We began with a helical minibinder of 69 residues, modelled against the bacterial cell shape-determining protein MreC.

Target sequence: MKNDPKLSDFRKYSAMMIGRTVDQFNQLLTIDKGRVNGIEDGMPVITSGKRLIGSITKASSFTSKVSLISDDQNVNQISAVIQPKKGDPIPGMIEGYDQNKDLLYFRKIPIKAKVQKGQVVITSGLSGKYPEGLVIGTVTKVTTDQYGLTKAAQVKPAANLNDLSYVLILERKASVASDEGD

Starting design: MRELYKIGTNIADLAEEALEEFGDEELFKKYLGILEKIRRGLADDEEFFEKVEKPIEYLREAYEEYRRR

A model of the two together, with the target as the first chain:
């Protein structure tokens, strides 16, 4: 049976933030680890408490750029779920960020799903990019899309995306990574 | 010291880029020289000094390989 990647399948590397670009098109960090440290494009980046902040978008020799979950490029690709106390996970996609309110948009939720303020949104593990169970944030408001076909939620990020000094990069362990080779 | 280290780490990438992407030896030497000055400025901070030393060693080795081609 194939298994979604779990956080235990990943090794953690610490890195210091050495720069940040924030504008209406980019939410990027620069960190002090690069290819010479084993960093590769696509590696997840988290803070303490398994809180997702983004992924490596460009590994240079000595530094890397991190595309934050508040970056349009990164935020449009995050498969996520709410795990209720009872029942199946509630699926959706993180698709957008309001920088002024510091809110993520969790969309494409099945219209019949019961989504409530205070529920935690986590990575699903379905893309293979992120292990399942990284904390994205907490639901603050539930709405319906403009056509009434799906639900959406506003999500307050669990990580403080505006006050980062050190981050952890997740590297998939070789024995697990080779298990599902192409 | 943290700020000086941050500048140095970015300079190291610029040096490598100058050499590997553009083949610009003069720019590479300029960046490497700046990086070596930064290392001297970190002499009293062992952690950051050690962290900057590794890129300098790497860049010098990369330059020797470049010259052999």
């Amino acid at each position: 049976m194939k298994n979604d990647p779990k956080l235990s399948d990943f090794r953690k590397y610490s890195a210091m933030m050495i720069g940040r670009t924030v504008d209406q098109f980019n939410q990027l960090l620069t960190i002090d680890k690069g290819r010479v440290n084993g960093i590769e494009d696509g590696m997840p980046v988290i803070t303490s408490g398994k809180r997702l902040i983004g992924s490596i978008t460009k590994a240079s020799s000595f530094t890397s750029k991190v595309s934050l979950i508040s970056d349009d490029q990164n935020v449009n690709q995050i498969s996520a779920v709410i795990q209720p106390k009872k029942g199946d996970p509630i699926p959706g996609m993180i698709e957008g960020y309001d920088q002024n309110k510091d809110l993520l948009y969790f969309r494409k939720i099945p219209i019949k799903a019961k989504v409530q303020k205070g529920q935690v949104v986590i990575t699903s593990g379905l893309s293979g990019k992120y292990p399942e169970g990284l904390v994205i944030g907490t639901v603050t408001k539930v709405t319906t899309d403009q056509y009434g076909l799906t639900k959406a939620a506003q999500v307050k990020p669990a990580a403080n995306l505006n006050d980062l000094s050190y981050v952890l990069i997740l590297e998939r362990k070789a024995s697990v990574a080779s298990d599902e080779g192409d | 010291m943290r700020e000086l280290y941050k500048i140095g780490t970015n300079i190291a990438d610029l040096a490598e880029e100058a050499l590997e992407e553009f083949g610009d030896e003069e720019l590479f030497k300029k960046y490497l020289g700046i990086l070596e000055k930064i290392r001297r400025g970190l002499a009293d901070d062992e952690e950051f000094f050690e962290k900057v030393e590794k890129p300098i060693e790497y860049l010098r080795e990369a330059y020797e390989e470049y010259r052999r081609r």

Every structure and outcome here came from computation, so the verdicts reflect predicted interfaces and not measured affinities.

The binder met the target with its first and third helices. Helix 1 ran from the target's strand residues Met16 and Ile18, past Asp32, to a loop carrying Ser61, Phe62 and Thr63, where the binder's Asp13 and Glu16 made hydrogen bonds. Helix 3 lay against the target's Met16, Val36 and Phe62, and its Lys51 formed a salt bridge with Asp32. Each variant was compared with the parent sequence, the best design up to that point.

## Tyrosine at position 2

Our first replacement was p.Arg2Tyr, near the start of helix 1, and predicted binding was stronger. Arginine had rested against the target's Met16. Tyrosine kept that contact and added a hydrogen bond to the backbone of Met17, while the binder's Tyr5 reached Ile18 and its Thr9 lost touch with Asp32. An aromatic ring plausibly suited this largely nonpolar strand, though no single contact clearly accounted for the gain. We carried Tyr2 forward.

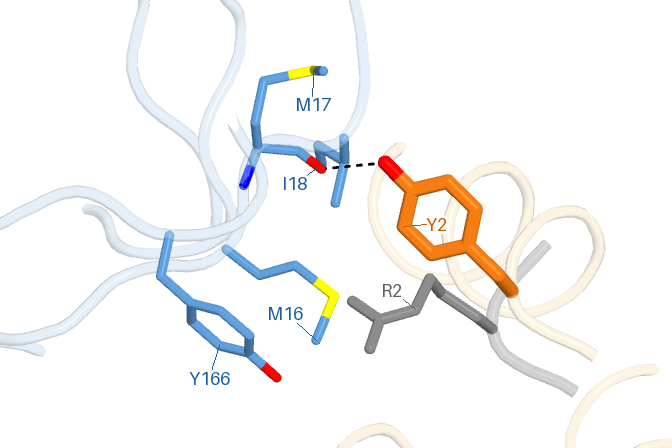
The p.Arg2Tyr site near the target's Met16, Met17, Ile18 and Tyr166, with the old side chain gray, the new one orange and target residues blue. Throughout, dashed lines are the polar contacts of just the one model drawn; the text goes by what most predictions agree on, which may be fewer bonds.

## Alanine at position 6

One turn along the helix, p.Lys6Ala gave higher predicted affinity. Both lysine and alanine touched the target's Ile18, but now the binder's Tyr2 also reached Met17 and Ile18, and Thr9 met Phe62. Removing a long, charged side chain may have let the helix settle against the nonpolar surface. Ala6 joined the parent sequence.

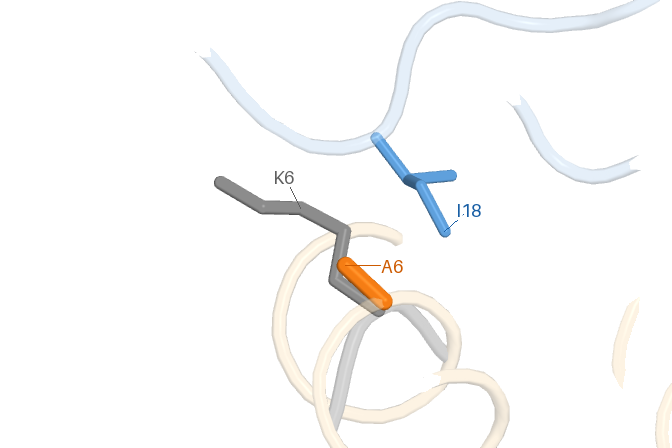
The p.Lys6Ala replacement beside the target's Ile18.

## Isoleucine at position 51

On helix 3, p.Lys51Ile made predicted binding far weaker. Lysine had paired with the target's Asp32, although it also sat near the like charge of Lys33. The variant could not be placed reliably, so I had no new contacts to read. Isoleucine cannot form a salt bridge, and that probably outweighed any relief from repulsion. Lys51 stayed.

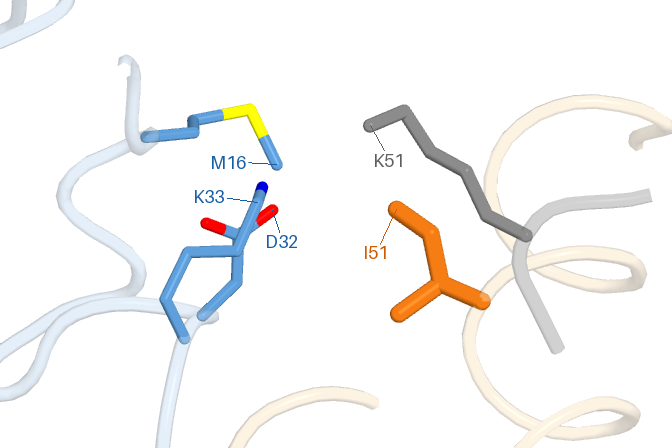
Position 51 in p.Lys51Ile, with the target's Met16, Asp32 and Lys33.

## Positions 5 and 12

Next came p.Tyr5Phe together with p.Ala12Tyr, both in helix 1, and predicted affinity was much lower. Tyr5 had lain against the target's Met16, Ile18 and Asp32, hydrogen bonding to the last, while Ala12 had touched Phe62. No dependable binding arrangement emerged. Phenylalanine lacks the hydroxyl for that bond, and tyrosine might have crowded Phe62, but the pair could not tell us which mattered. Neither was kept.

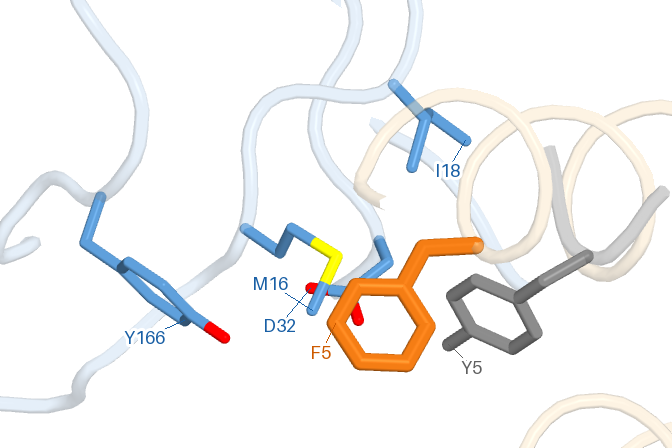
The p.Tyr5Phe replacement, laid onto the parent's pose, with the target's Met16, Ile18, Asp32 and Tyr166.

## Phenylalanine at position 59

Predicted binding was far weaker with p.Leu59Phe, in helix 3. Leucine had been one of several side chains surrounding the target's Phe62. Two aromatic rings can pack well, but the modelled complex became too uncertain to interpret. I inferred that a larger, stiffer side chain fitted this space poorly, and leucine remained.

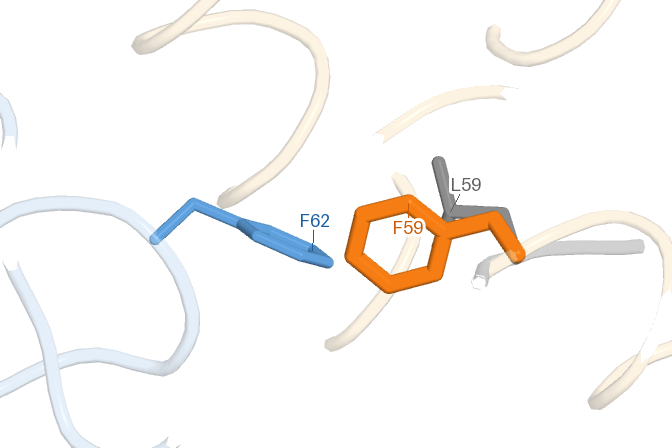
The p.Leu59Phe replacement, superimposed on the parent's pose beside the target's Phe62.

## Positions 9 and 10

Combining p.Thr9Val and p.Asn10Tyr, in the middle of helix 1, led to higher predicted affinity. Valine kept threonine's contacts with the target's Ile18, Phe62 and Thr63, offering a methyl in place of a hydroxyl. Asparagine had only grazed the target, whereas tyrosine lay against Ile18 and Thr30. The binder's Asp13 gave up its hydrogen bond to the Thr63 backbone. More nonpolar packing seemed a likely explanation, though neither replacement could take the credit alone. Both went forward.

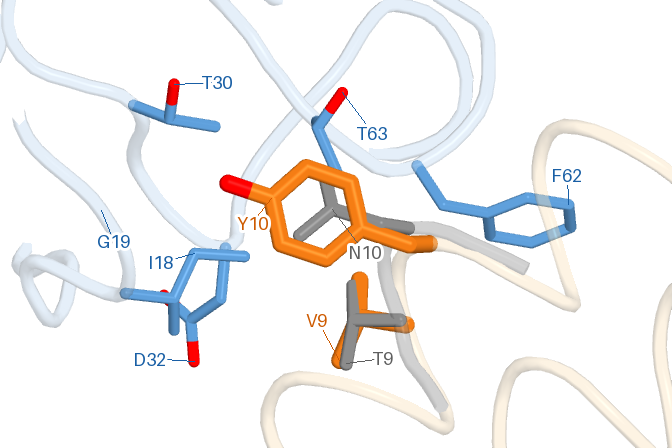
The p.Thr9Val and p.Asn10Tyr replacements among the target's Ile18, Gly19, Thr30, Asp32, Phe62 and Thr63.

## Valine at position 12

With p.Ala12Val, predicted binding became much weaker. The alanine in helix 1 had sat against the target's Phe62, and the variant yielded no trustworthy placement. Valine is branched close to the backbone and favors helices less than alanine does. Together with the earlier variant containing Tyr12, this suggested little spare room here. We retained alanine.

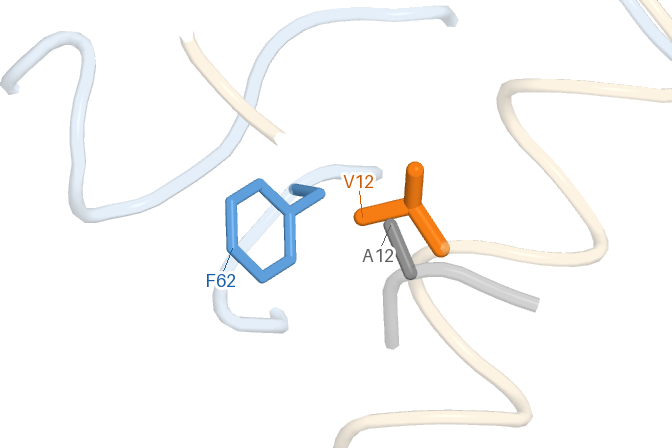
The p.Ala12Val replacement facing the target's Phe62.

## Lysine at position 22

At the far end of helix 1, p.Phe22Lys produced stronger predicted binding. Neither side chain made a lasting contact with the target, and the only addition was a contact between the binder's Val9 and the target's Asp32. The contacts did not really explain this result, although an effect on the binder's own fold or charge was possible. Lys22 entered the parent sequence.

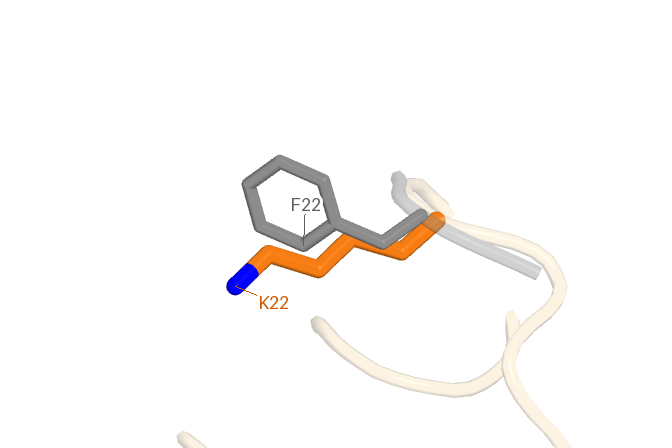
The p.Phe22Lys replacement, with no target residue near enough to be drawn.

## Methionine at position 13

For p.Asp13Met, in helix 1, predicted affinity was far lower. Aspartate had hydrogen bonded to the backbone of the target's Ser61 and Phe62, and to Thr63. Methionine merely touched Thr63. The binder's Val9 also came away from Phe62 and Thr63, and Tyr2 from Met17, while Lys54 gained packing and a backbone hydrogen bond at the target's Val36. A short carboxylate suits a loop offering hydrogen bond donors, and it had apparently held the helix in position. Asp13 was kept.

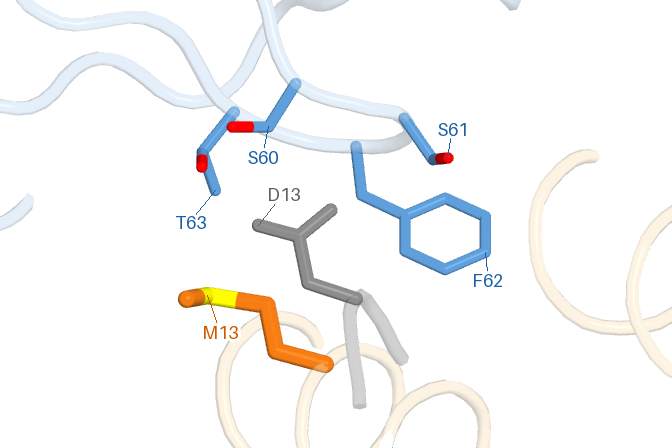
The p.Asp13Met replacement beside the target's Ser60, Ser61, Phe62 and Thr63.

## Methionine at position 2

Back near the amino terminus, p.Tyr2Met left predicted binding about the same. Methionine still lay against the target's Met16 and Ile18, but lacked tyrosine's packing and hydrogen bond at Met17. The contact between the binder's Val9 and Asp32 also disappeared. Those interactions therefore looked dispensable, and the parent sequence kept its tyrosine.

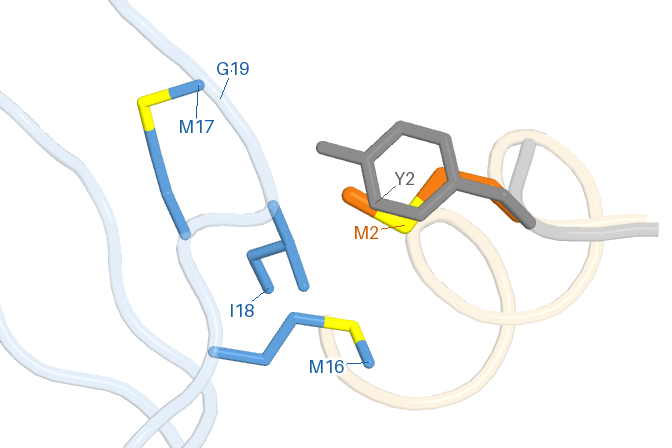
The p.Tyr2Met replacement along the target's Met16, Met17, Ile18 and Gly19.

## Aspartate at position 6

Much lower predicted affinity followed p.Ala6Asp in helix 1. Alanine had touched the target's Ile18, and with aspartate the binder's location was no longer well defined. Pressing a carboxylate against a hydrocarbon side chain would strip away water without supplying a partner. That reading also fitted alanine's earlier advantage over lysine, and Ala6 stayed.

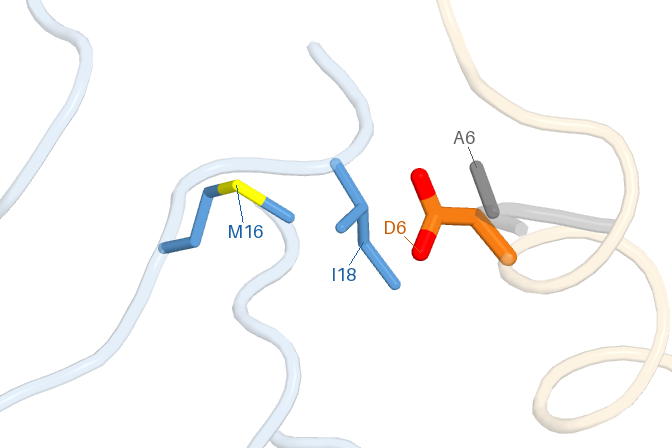
The p.Ala6Asp replacement near the target's Met16 and Ile18.

## Positions 2 and 16

We then saw p.Tyr2Arg paired with p.Glu16Ala, and predicted affinity was essentially unchanged. Arginine preserved the hydrogen bond to the target's Met17 backbone without tyrosine's packing. Further along helix 1, glutamate had touched Ser61 and Phe62 and hydrogen bonded to Ser61, whereas alanine only brushed them. The binder's Val9 lost Asp32, and its Lys51 lost Met16. These contacts seemed to contribute little, and the parent sequence stood.

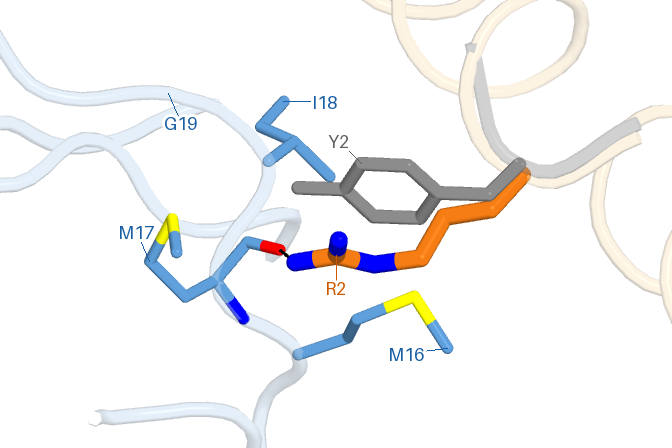
The p.Tyr2Arg replacement from this pair, with the target's Met16, Met17, Ile18 and Gly19.

## Positions 10 and 47

Predicted binding was weaker when p.Tyr10Gly in helix 1 accompanied p.Glu47Pro in helix 3. Tyr10 had covered the target's Ile18 and Thr30, and Glu47 had by now acquired a hydrogen bond to Tyr166. Neither new residue held a target contact, and the binder's Val9 slipped from Asp32. Glycine and proline also tend to destabilize helices, so either replacement could have been responsible. Both were dropped.

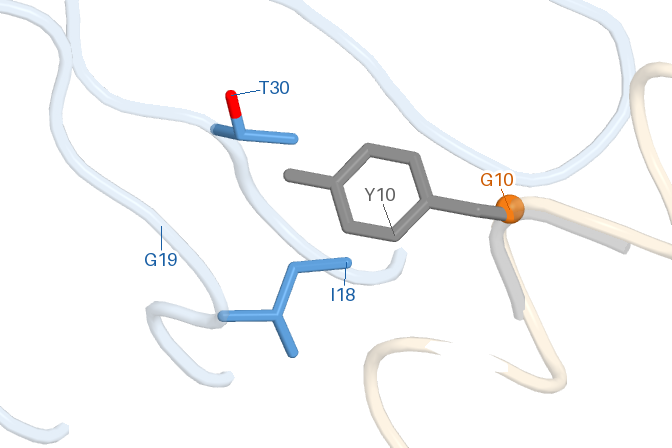
The p.Tyr10Gly replacement opposite the target's Ile18, Gly19 and Thr30.

## Arginine at position 2

On its own, p.Tyr2Arg made little difference to predicted binding. Arginine touched the target's Met16 and kept the Met17 backbone hydrogen bond, though packing against Met17 and Ile18 went, as did the binder's Val9 contact with Asp32. Tyrosine's early advantage thus appeared to depend on the surrounding sequence. Since the preceding variant had fared similarly, Glu16 also looked nonessential. Tyr2 remained.

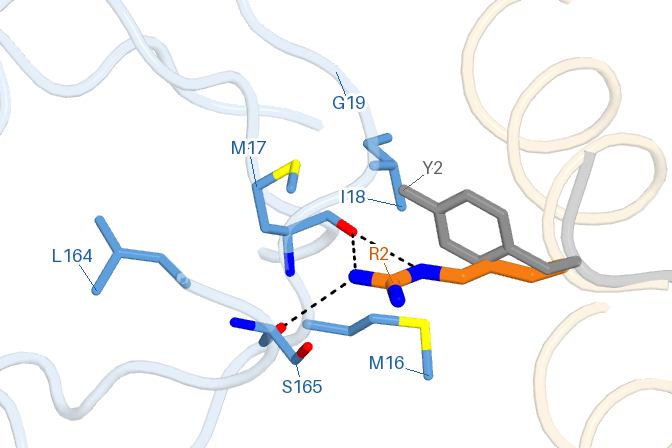
The p.Tyr2Arg replacement with the target's Met16, Met17, Ile18, Gly19, Leu164 and Ser165.

## Alanine at position 9

With p.Val9Ala, in helix 1, predicted affinity was lower. Valine had nestled among the target's Ile18, Asp32, Phe62 and Thr63, while alanine scarcely reached Ile18, Phe62 and Thr63. Removing two methyl groups probably left that space underfilled, so valine stayed.

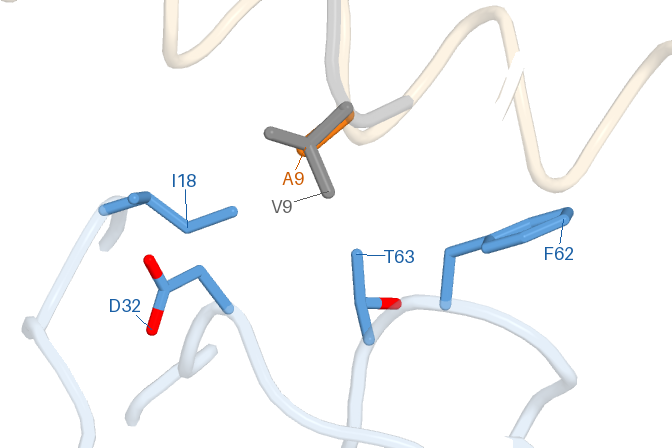
The p.Val9Ala replacement amid the target's Ile18, Asp32, Phe62 and Thr63.

## The resulting design

The best design carried p.Arg2Tyr, p.Lys6Ala, p.Thr9Val, p.Asn10Tyr and p.Phe22Lys. Its predicted binding was far stronger than the starting design's, and its interface was modelled with confidence.

Final design: MYELYAIGVYIADLAEEALEEKGDEELFKKYLGILEKIRRGLADDEEFFEKVEKPIEYLREAYEEYRRR

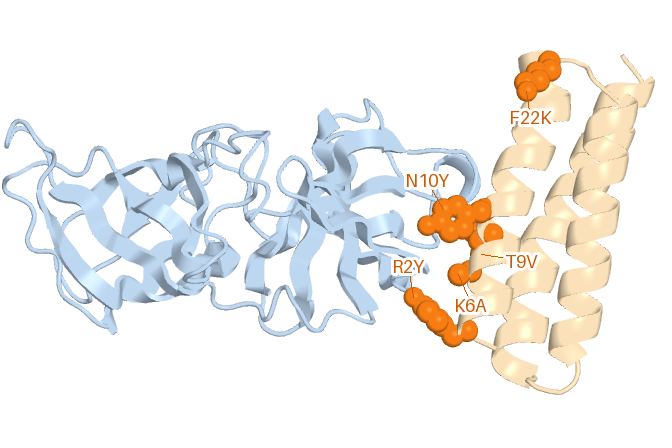
The whole final complex, with the target pale blue, the binder pale orange and side chains differing from the start as orange spheres.

So what did this target want? The predictions favored nonpolar packing over its Met16, Ile18 and Phe62, with closely matched sizes in the binder: alanine at positions 6 and 12, valine at 9 and leucine at 59. They also favored two charged anchors, the binder's Asp13 against the loop from Ser61 to Thr63, and its Lys51 opposite Asp32. Tyrosines at 5 and 10 were worth keeping, although their replacements were only tested in pairs.

Positions 2 and 16 appeared tolerant, and lysine was preferred to phenylalanine at 22 for reasons that remained unclear. The predictions argued against charge at position 6, extra bulk at 12 or 59, shrinking position 9, and trading either anchor for a hydrophobic side chain.